The starting design was a 73-residue minibinder that rested its first two helices against a helical face of the target, a four helix bundle protein.

Target sequence: MNYNLPSHLSDLPVYRKAMDIITLSRSISTYLNHDLSYLNSDGSEDNDIYFSGDIVQQSTNLAPEIINAERERYSEKKHQHLESLERLTSKLYSNCRRLERSKSNGKDFLPILKDELKKFKTLQRNWMMTL

Starting binder sequence: SNPLTKAVVKAARILLEKYPGEAGQRVIEVAIEALIIVRGSNSPEELLEAFKEKIGDDEVKREFYETLVEILQ

The predicted pose of the binder on its target:
Amino acid sequence: MNYNLPSHLSDLPVYRKAMDIITLSRSISTYLNHDLSYLNSDGSEDNDIYFSGDIVQQSTNLAPEIINAERERYSEKKHQHLESLERLTSKLYSNCRRLERSKSNGKDFLPILKDELKKFKTLQRNWMMTL
Amino acid sequence: SNPLTKAVVKAARILLEKYPGEAGQRVIEVAIEALIIVRGSNSPEELLEAFKEKIGDDEVKREFYETLVEILQ
């Protein structure tokens, strides 16, 4: 018996979009890492490689917060997970904006991820109204 | 930013509105492939020609290509 996963989770639009965002973030990070692995002219690493890793980490944490909010029966704890989800989404969007200013051609991928995050925010609001 | 990148992003947005779910994941994969082609393209014609050669029997790629043609006219 799997009481830790809501039975309708695979049909939940906000959860499915979170999984799309993980896939997209991993693809973009792989492309960026290939592009950013070259050293700067002064021999240092490009600091944007750290933001590339951050988009993967942040996107990976979206689904757990959705699961936790769905499982949580106590309203105040449920809202704590929703606030964490909103914070993660905002950080992820901010990192996309940061990477768009990089010298890497990898910035070409970030508009797609930002668009998906805007859709994700809409799905979050719609889902939250059902809770 | 690059006009070809903007066209690829616009095509992806159009198709993601049309195809949520698993088809949408495929649209994202195709868009990334197109953006890689943009890196080596100096004109809309070069992008379209290079992308067209990768369509094969893939319906998502064919629709993405047709959407790109409309955007880049």

On binder helix 1, T5 lay against target D108, V9 touched target I112, and R13 formed a salt bridge with target D115. On helix 2, Q25 hydrogen-bonded to target D20, while I28, I32, L35 and I36 covered a largely nonpolar patch formed by target L24, F109 and Y31. Binder R39 hydrogen-bonded to that tyrosine and paired with target D35.

All structures and binding changes described here came from computation, not experiment. Each variant carried mutations in the binder and was compared with the template, meaning the best design up to that point.

R13F weakened predicted binding. The arginine had paired with target D115, whereas a phenyl ring offers nothing to a carboxylate. The variant could not be placed reliably on the target, so a poor match between the ring and its charged surroundings is only a likely explanation.

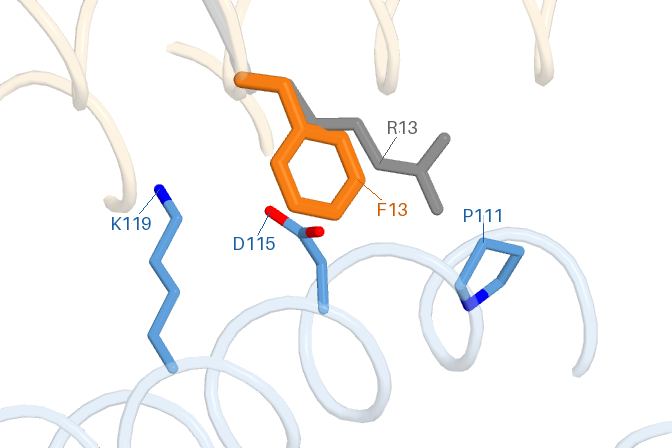
R13F overlaid on the template's pose near target P111, D115 and K119, with the old side chain in gray, the new one in orange and target residues in blue. The close-ups each come from a single predicted structure, whose polar contacts are dashed; the text goes by what most predictions agree on, which may be fewer bonds.

Q25V/I36M ranked about the same as the template. Valine gave up the hydrogen bond to target D20 but still touched that residue and added T23, while the longer methionine reached past target Y31 to H34. Binder I28 picked up target I112, and T5 left target D108. The gains and losses may have offset each other.

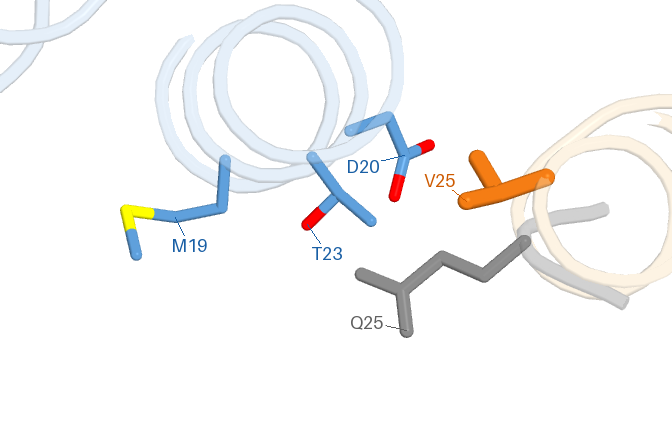
Q25V beside target M19, D20 and T23.

N42T/E49A/K52R left predicted binding essentially unchanged. These positions, in a loop and on helix 3, had no lasting contact with the target before or after. Binder I36 slipped off target Y31 at no evident cost.

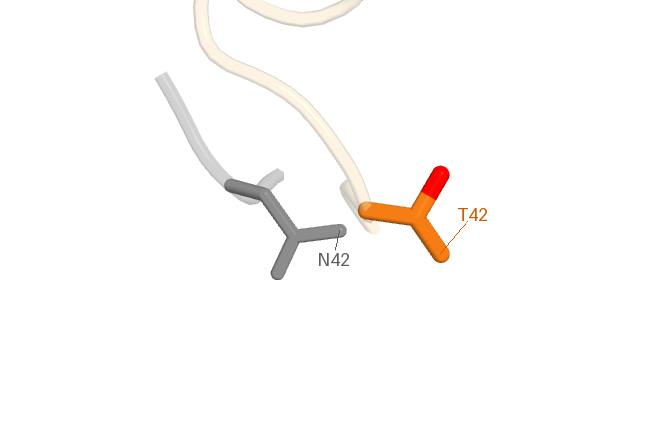
N42T, with the old binder overlaid on the new pose and no target residue close enough to show.

N2M was predicted to be harmless. Neither asparagine nor methionine engaged the target steadily from this N-terminal loop. Again, the contact between binder I36 and target Y31 disappeared without affecting the ranking.

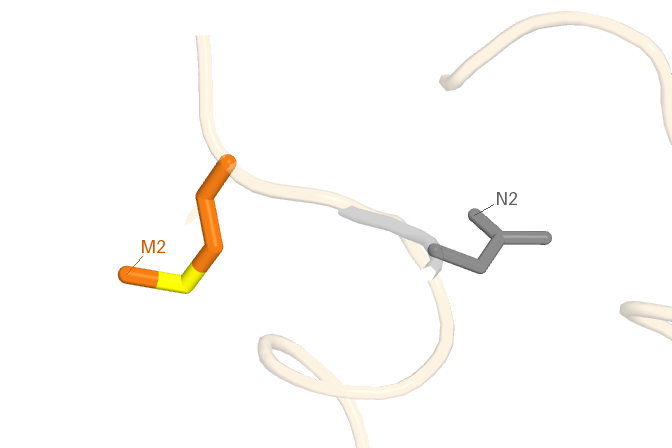
N2M, with the old binder overlaid on the new pose and no target residue nearby.

L16F/E22K/R39Y performed about as well as the template in silico. Of the replaced residues, only R39 had held the target, through Y31 and D35, and tyrosine cannot reproduce its salt bridge. The variant's pose was uncertain, however, so the contacts could not explain why the ranking held.

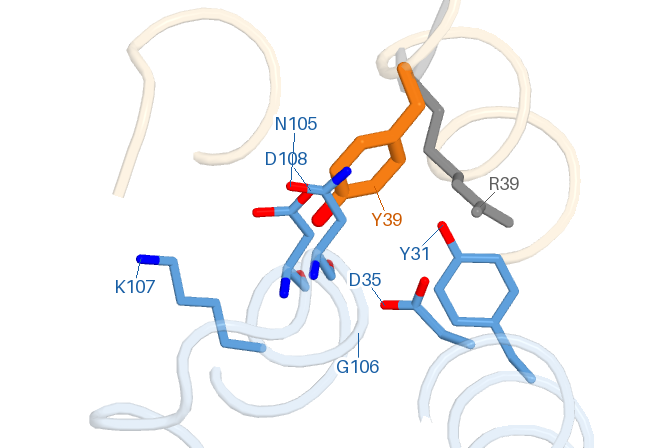
R39Y overlaid on the template's pose, near target Y31, D35 and N105 to D108.

With N2M/Q25V, the modelled interface neither improved nor deteriorated. Valine stayed against target D20 without the hydrogen bond, and methionine remained unengaged. Binder L16 and I28 gained target I112, T5 moved from target D108 to N105, and R13 lost its salt bridge. That bridge could apparently be spared when other contacts formed, so its loss may not be the whole story of R13F.

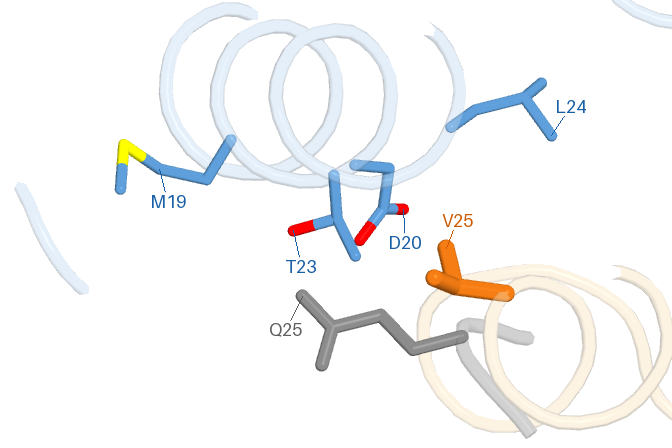
Q25V among target M19, D20, T23 and L24.

L47F made no appreciable difference to the ranking. Both side chains sat on helix 3 without engaging the target, and the interface contacts stayed as they were.

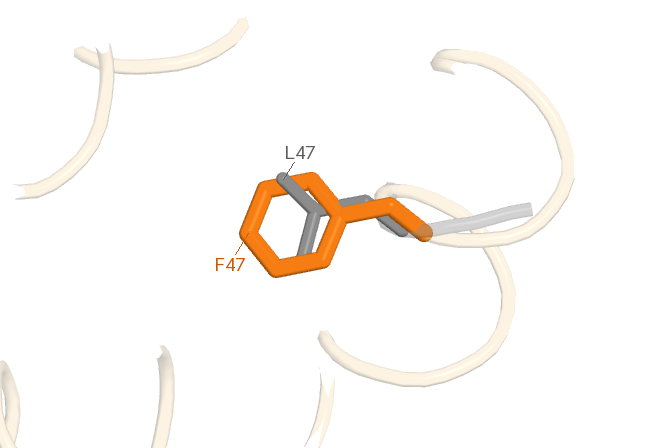
L47F, with the old binder overlaid on the new pose and no target residue in range.

V9A/A50R strengthened predicted binding and became the template. Where valine had touched target I112, alanine lay against D108 and F109, and neighboring binder V8 also reached F109. On helix 2, I32 lost target F109 and I36 lost target Y31. A smaller side chain may have let helix 1 settle closer. Position 50 made no steady contact in either form, but the two mutations were not tested separately.

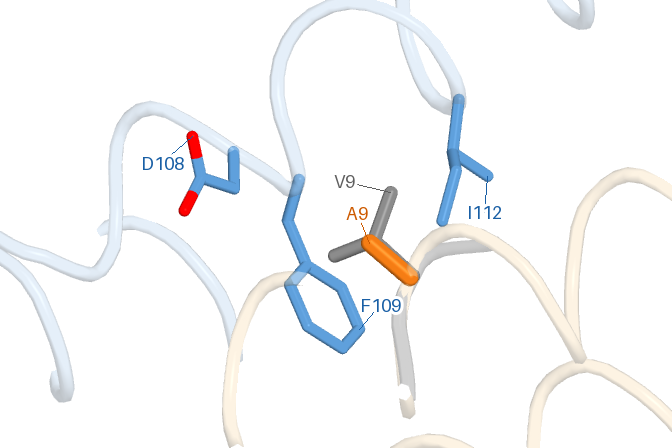
V9A near target D108, F109 and I112, with the old binder overlaid on the new pose.

N2M/I28V had a neutral effect on predicted binding. In the new template, binder N2 touched target N105 and shared a backbone hydrogen bond with it, and methionine kept neither interaction. The shorter valine still reached target L24, and binder T5 gained a hydrogen bond to target D108. Opposing effects of the two mutations could have been hidden here.

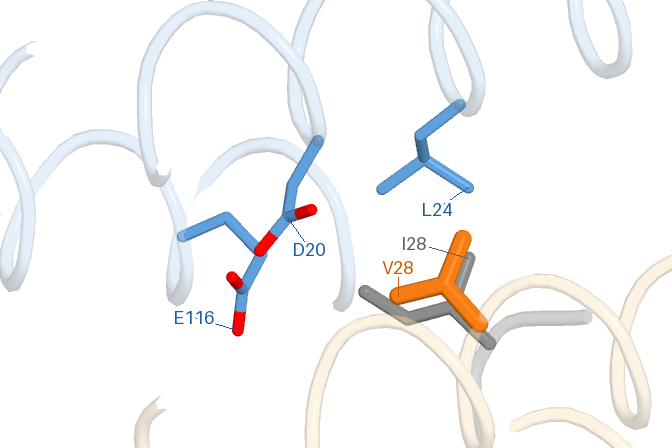
I28V with target D20, L24 and E116.

R13F/Q25L/L35W ranked far worse and yielded no dependable pose. In the template, R13 had contacted target I112 and D115, Q25 had touched target D20, and L35 had fitted against target Y31 and F109. Tryptophan may have been too large for that site, but R13F had already been unfavorable alone, and the blame could not be divided.

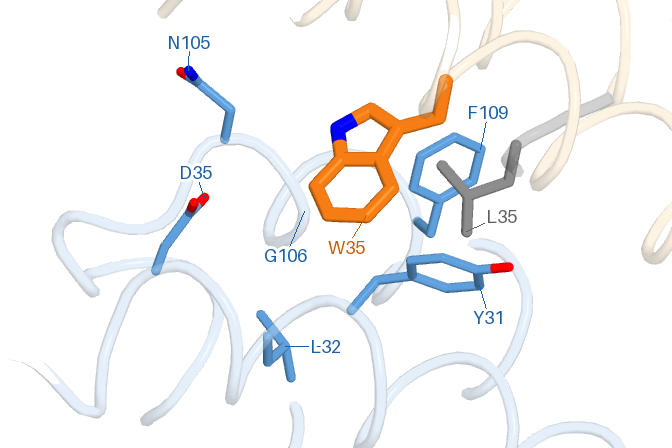
L35W among target Y31, L32, D35, N105, G106 and F109.

Predicted binding was weaker for I28V/L35N, whose placement was also uncertain. The replaced side chains had covered target L24 and the aromatic pair Y31 and F109. Since I28V had been tolerated alongside N2M, the likelier cause was asparagine, a polar amide that is costly to bury against aromatic rings without a hydrogen-bond partner.

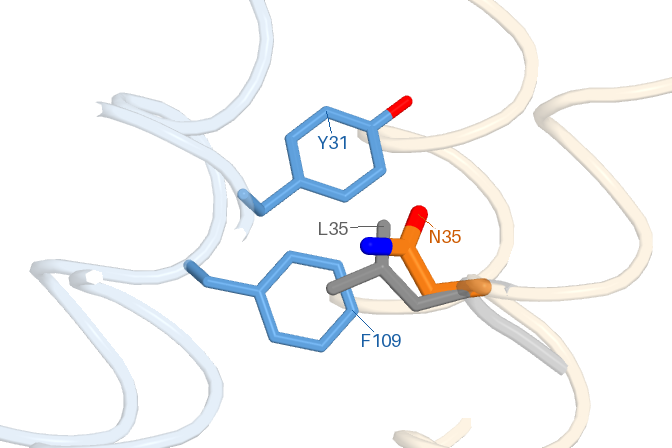
L35N overlaid on the template's pose, next to target Y31 and F109.

E22D/A31W underperformed badly in silico, with no clear pose. Binder E22 had formed a salt bridge with target R16, which the shorter aspartate might struggle to reach. Binder A31 had only grazed target F109, and a tryptophan there may have crowded the interface. Either mutation could have been responsible.

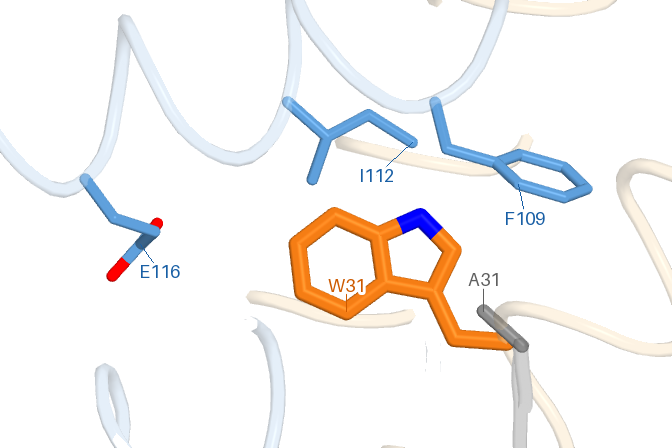
A31W near target F109, I112 and E116.

Q25V/V27A/I36M greatly improved the modelled interface, and all three mutations were carried forward. Valine added target T23 to the D20 contact, and methionine lay across target Y31 and H34, where isoleucine had no longer made steady contact. Binder I28 gained target F109 and I112, and L16 gained target E116, although R39 lost its packing on target H34. The wider nonpolar coverage plausibly helped. Yet Q25V/I36M had been neutral on the starting design, so the benefit seemed to depend on V27A, which made no steady contact itself, on the V9A/A50R background, or on both.

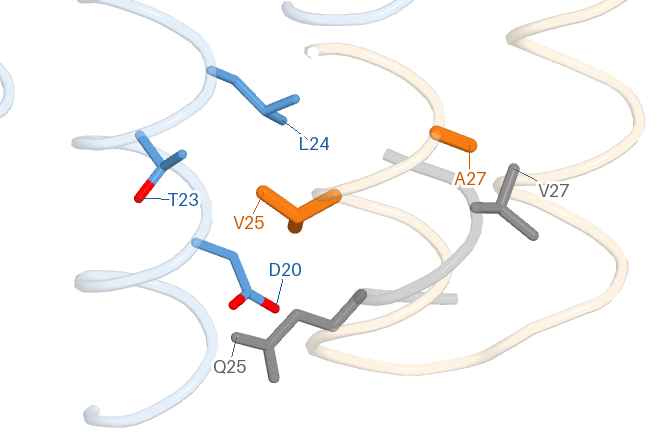
Q25V and V27A, with target D20, T23 and L24.

A9Y was predicted to be very harmful. Tyrosine kept alanine's contacts with target D108 and F109 and even hydrogen-bonded to the D108 backbone. However, binder T5 lost target N105 and D108, R13 lost its salt bridge, and E22 came close to the like-charged target D20. Despite fresh contacts for binder I32 and R39, the bulky ring appeared to cost more than it added, probably by displacing helix 1.

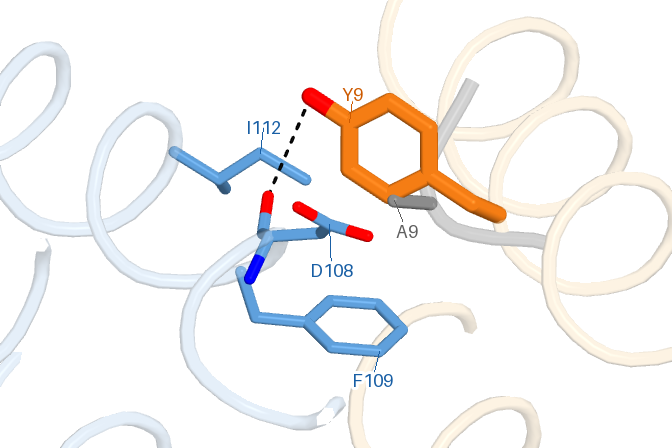
A9Y against target D108, F109 and I112.

S1P/K6R/L35F made predicted binding much weaker, and no trustworthy pose emerged. Binder S1 and K6 had both engaged target D108, by a hydrogen bond and a salt bridge respectively. Proline lacks serine's hydroxyl, arginine keeps the charge but changes its reach, and phenylalanine may fit less well than leucine against target Y31 and F109. Their separate effects remained unknown.

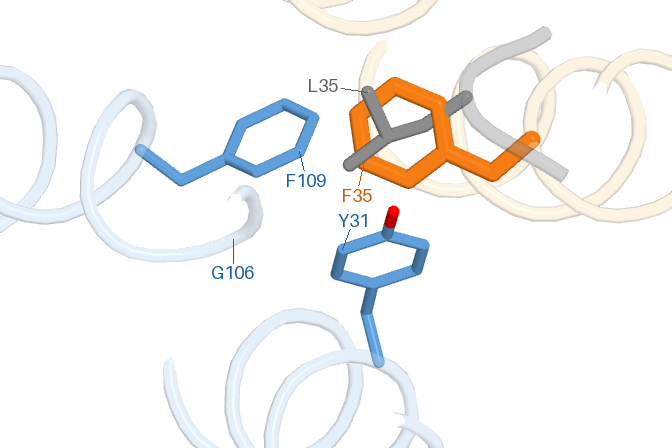
L35F beside target Y31, G106 and F109.

With T5K, the modelled interface deteriorated sharply. Threonine had nestled against target N105 and D108. Although lysine might seem a natural partner for the aspartate, the variant had no well-defined pose, which suggests that a compact shape mattered more here than complementary charge.

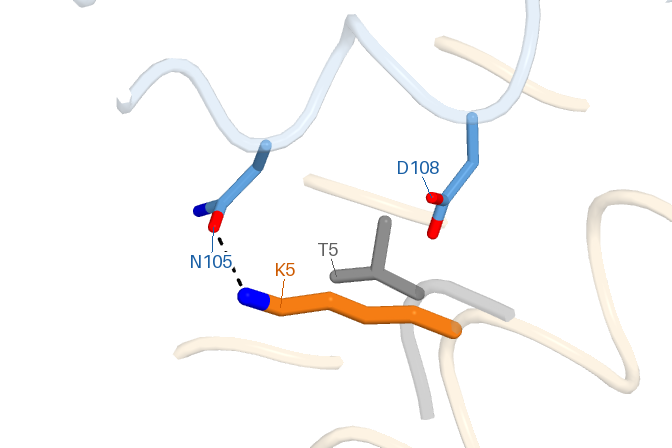
T5K next to target N105 and D108.

I28V on its own outperformed the template in silico and replaced it. Valine retained target L24 and F109 and gave up I112, while binder I32 gained a contact with the target's own I28. Removing a methyl group may have let helix 2 seat more snugly. The earlier variants containing I28V had used a different template and included another mutation, either of which could have masked a benefit.

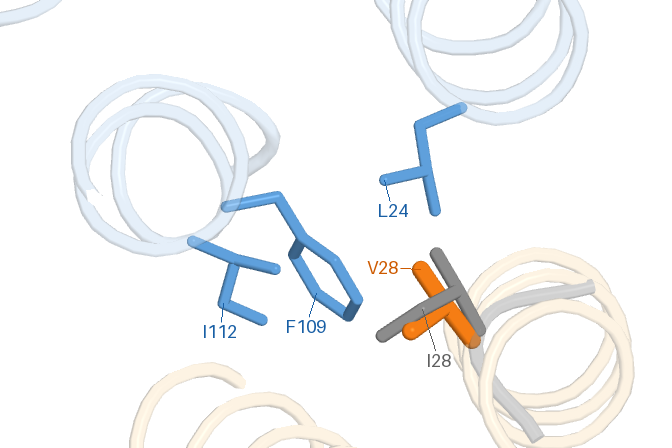
I28V with target L24, F109 and I112.

Y65R ranked better and was kept. Neither residue at this helix 4 position contacted the target steadily, so any effect was presumably indirect. Binder S1 and N2 gained contacts with target N105, and T5 hydrogen-bonded to target Y31, while E29 lost target T23 and A31 lost target F109. The contacts did not reveal how the mutation caused these shifts.

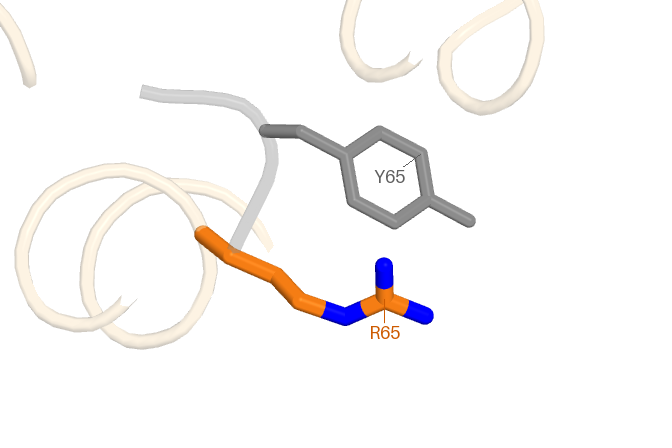
Y65R, with no target residue close enough to show.

Predicted binding fell steeply with V8M/A9M/E22Y. M9 still touched target D108 and F109, but M8 lost valine's faint contact with F109, and Y22 only brushed target D20, where glutamate had also brushed R16. Binder A31 regained target F109, but N2 and T5 lost target N105, and T5 lost its hydrogen bond to target Y31. The resemblance to A9Y suggests that bulk at position 9 again displaced helix 1, although the other mutations may have contributed.

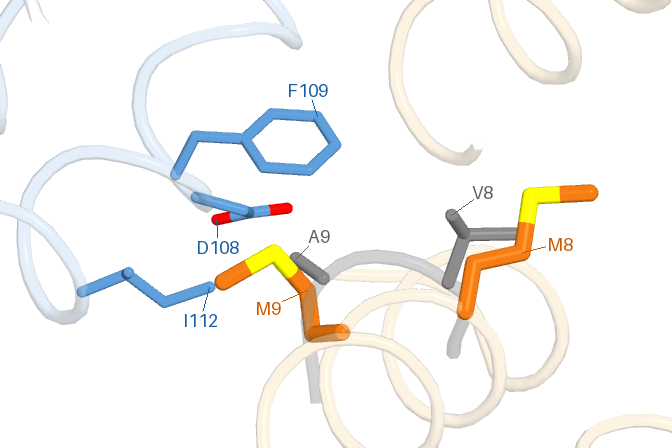
A9M and V8M near target D108, F109 and I112.

The best design overall was the Y65R template, which carried V9A/Q25V/V27A/I28V/I36M/A50R/Y65R relative to the start. It ranked far better than the starting design, and its interface was predicted with confidence.

Final binder sequence: SNPLTKAVAKAARILLEKYPGEAGVRAVEVAIEALMIVRGSNSPEELLERFKEKIGDDEVKREFRETLVEILQ

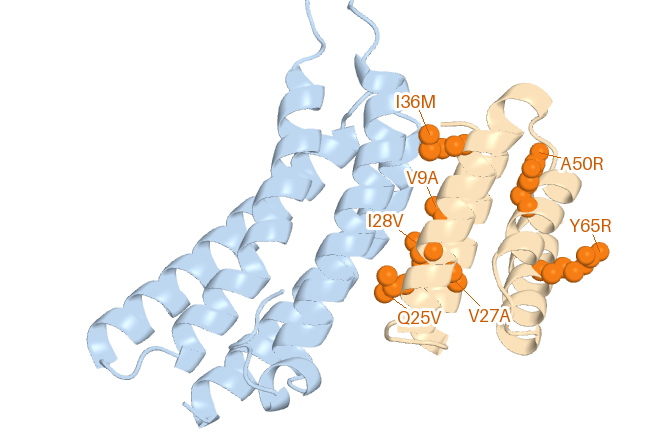
The final complex, with the target in pale blue, the binder in pale orange and side chains that differ from the start as orange spheres.

For this target, the predictions favored a close-fitting nonpolar center built from modest side chains. On binder helix 2, that meant valines at 25 and 28 over target D20, T23, L24 and I112, I32 and L35 against target Y31 and F109, and a flexible methionine at 36 reaching target T30, Y31 and H34. On helix 1, they favored a compact threonine at 5, by target Y31 and N105, and alanine at 9, against target D108 and F109.

Polar contacts framed this center in the final model. Binder S1 and N2 held target D108 and N105, R13 paired with target D115, E17 paired with target K119 despite lying near D115, and R39 engaged target H34 and D35. Of these positions, only 13 showed a predicted cost when mutated alone.

The predictions argued most clearly against a long side chain at binder position 5, a bulky one at 9 and an aromatic replacement for R13. They also disfavored tryptophan at 31 and aromatic or polar replacements for L35, though only in variants with other mutations. Changes away from the interface were often neutral but could help indirectly, and mutations that looked neutral on one template were worth retesting on the next.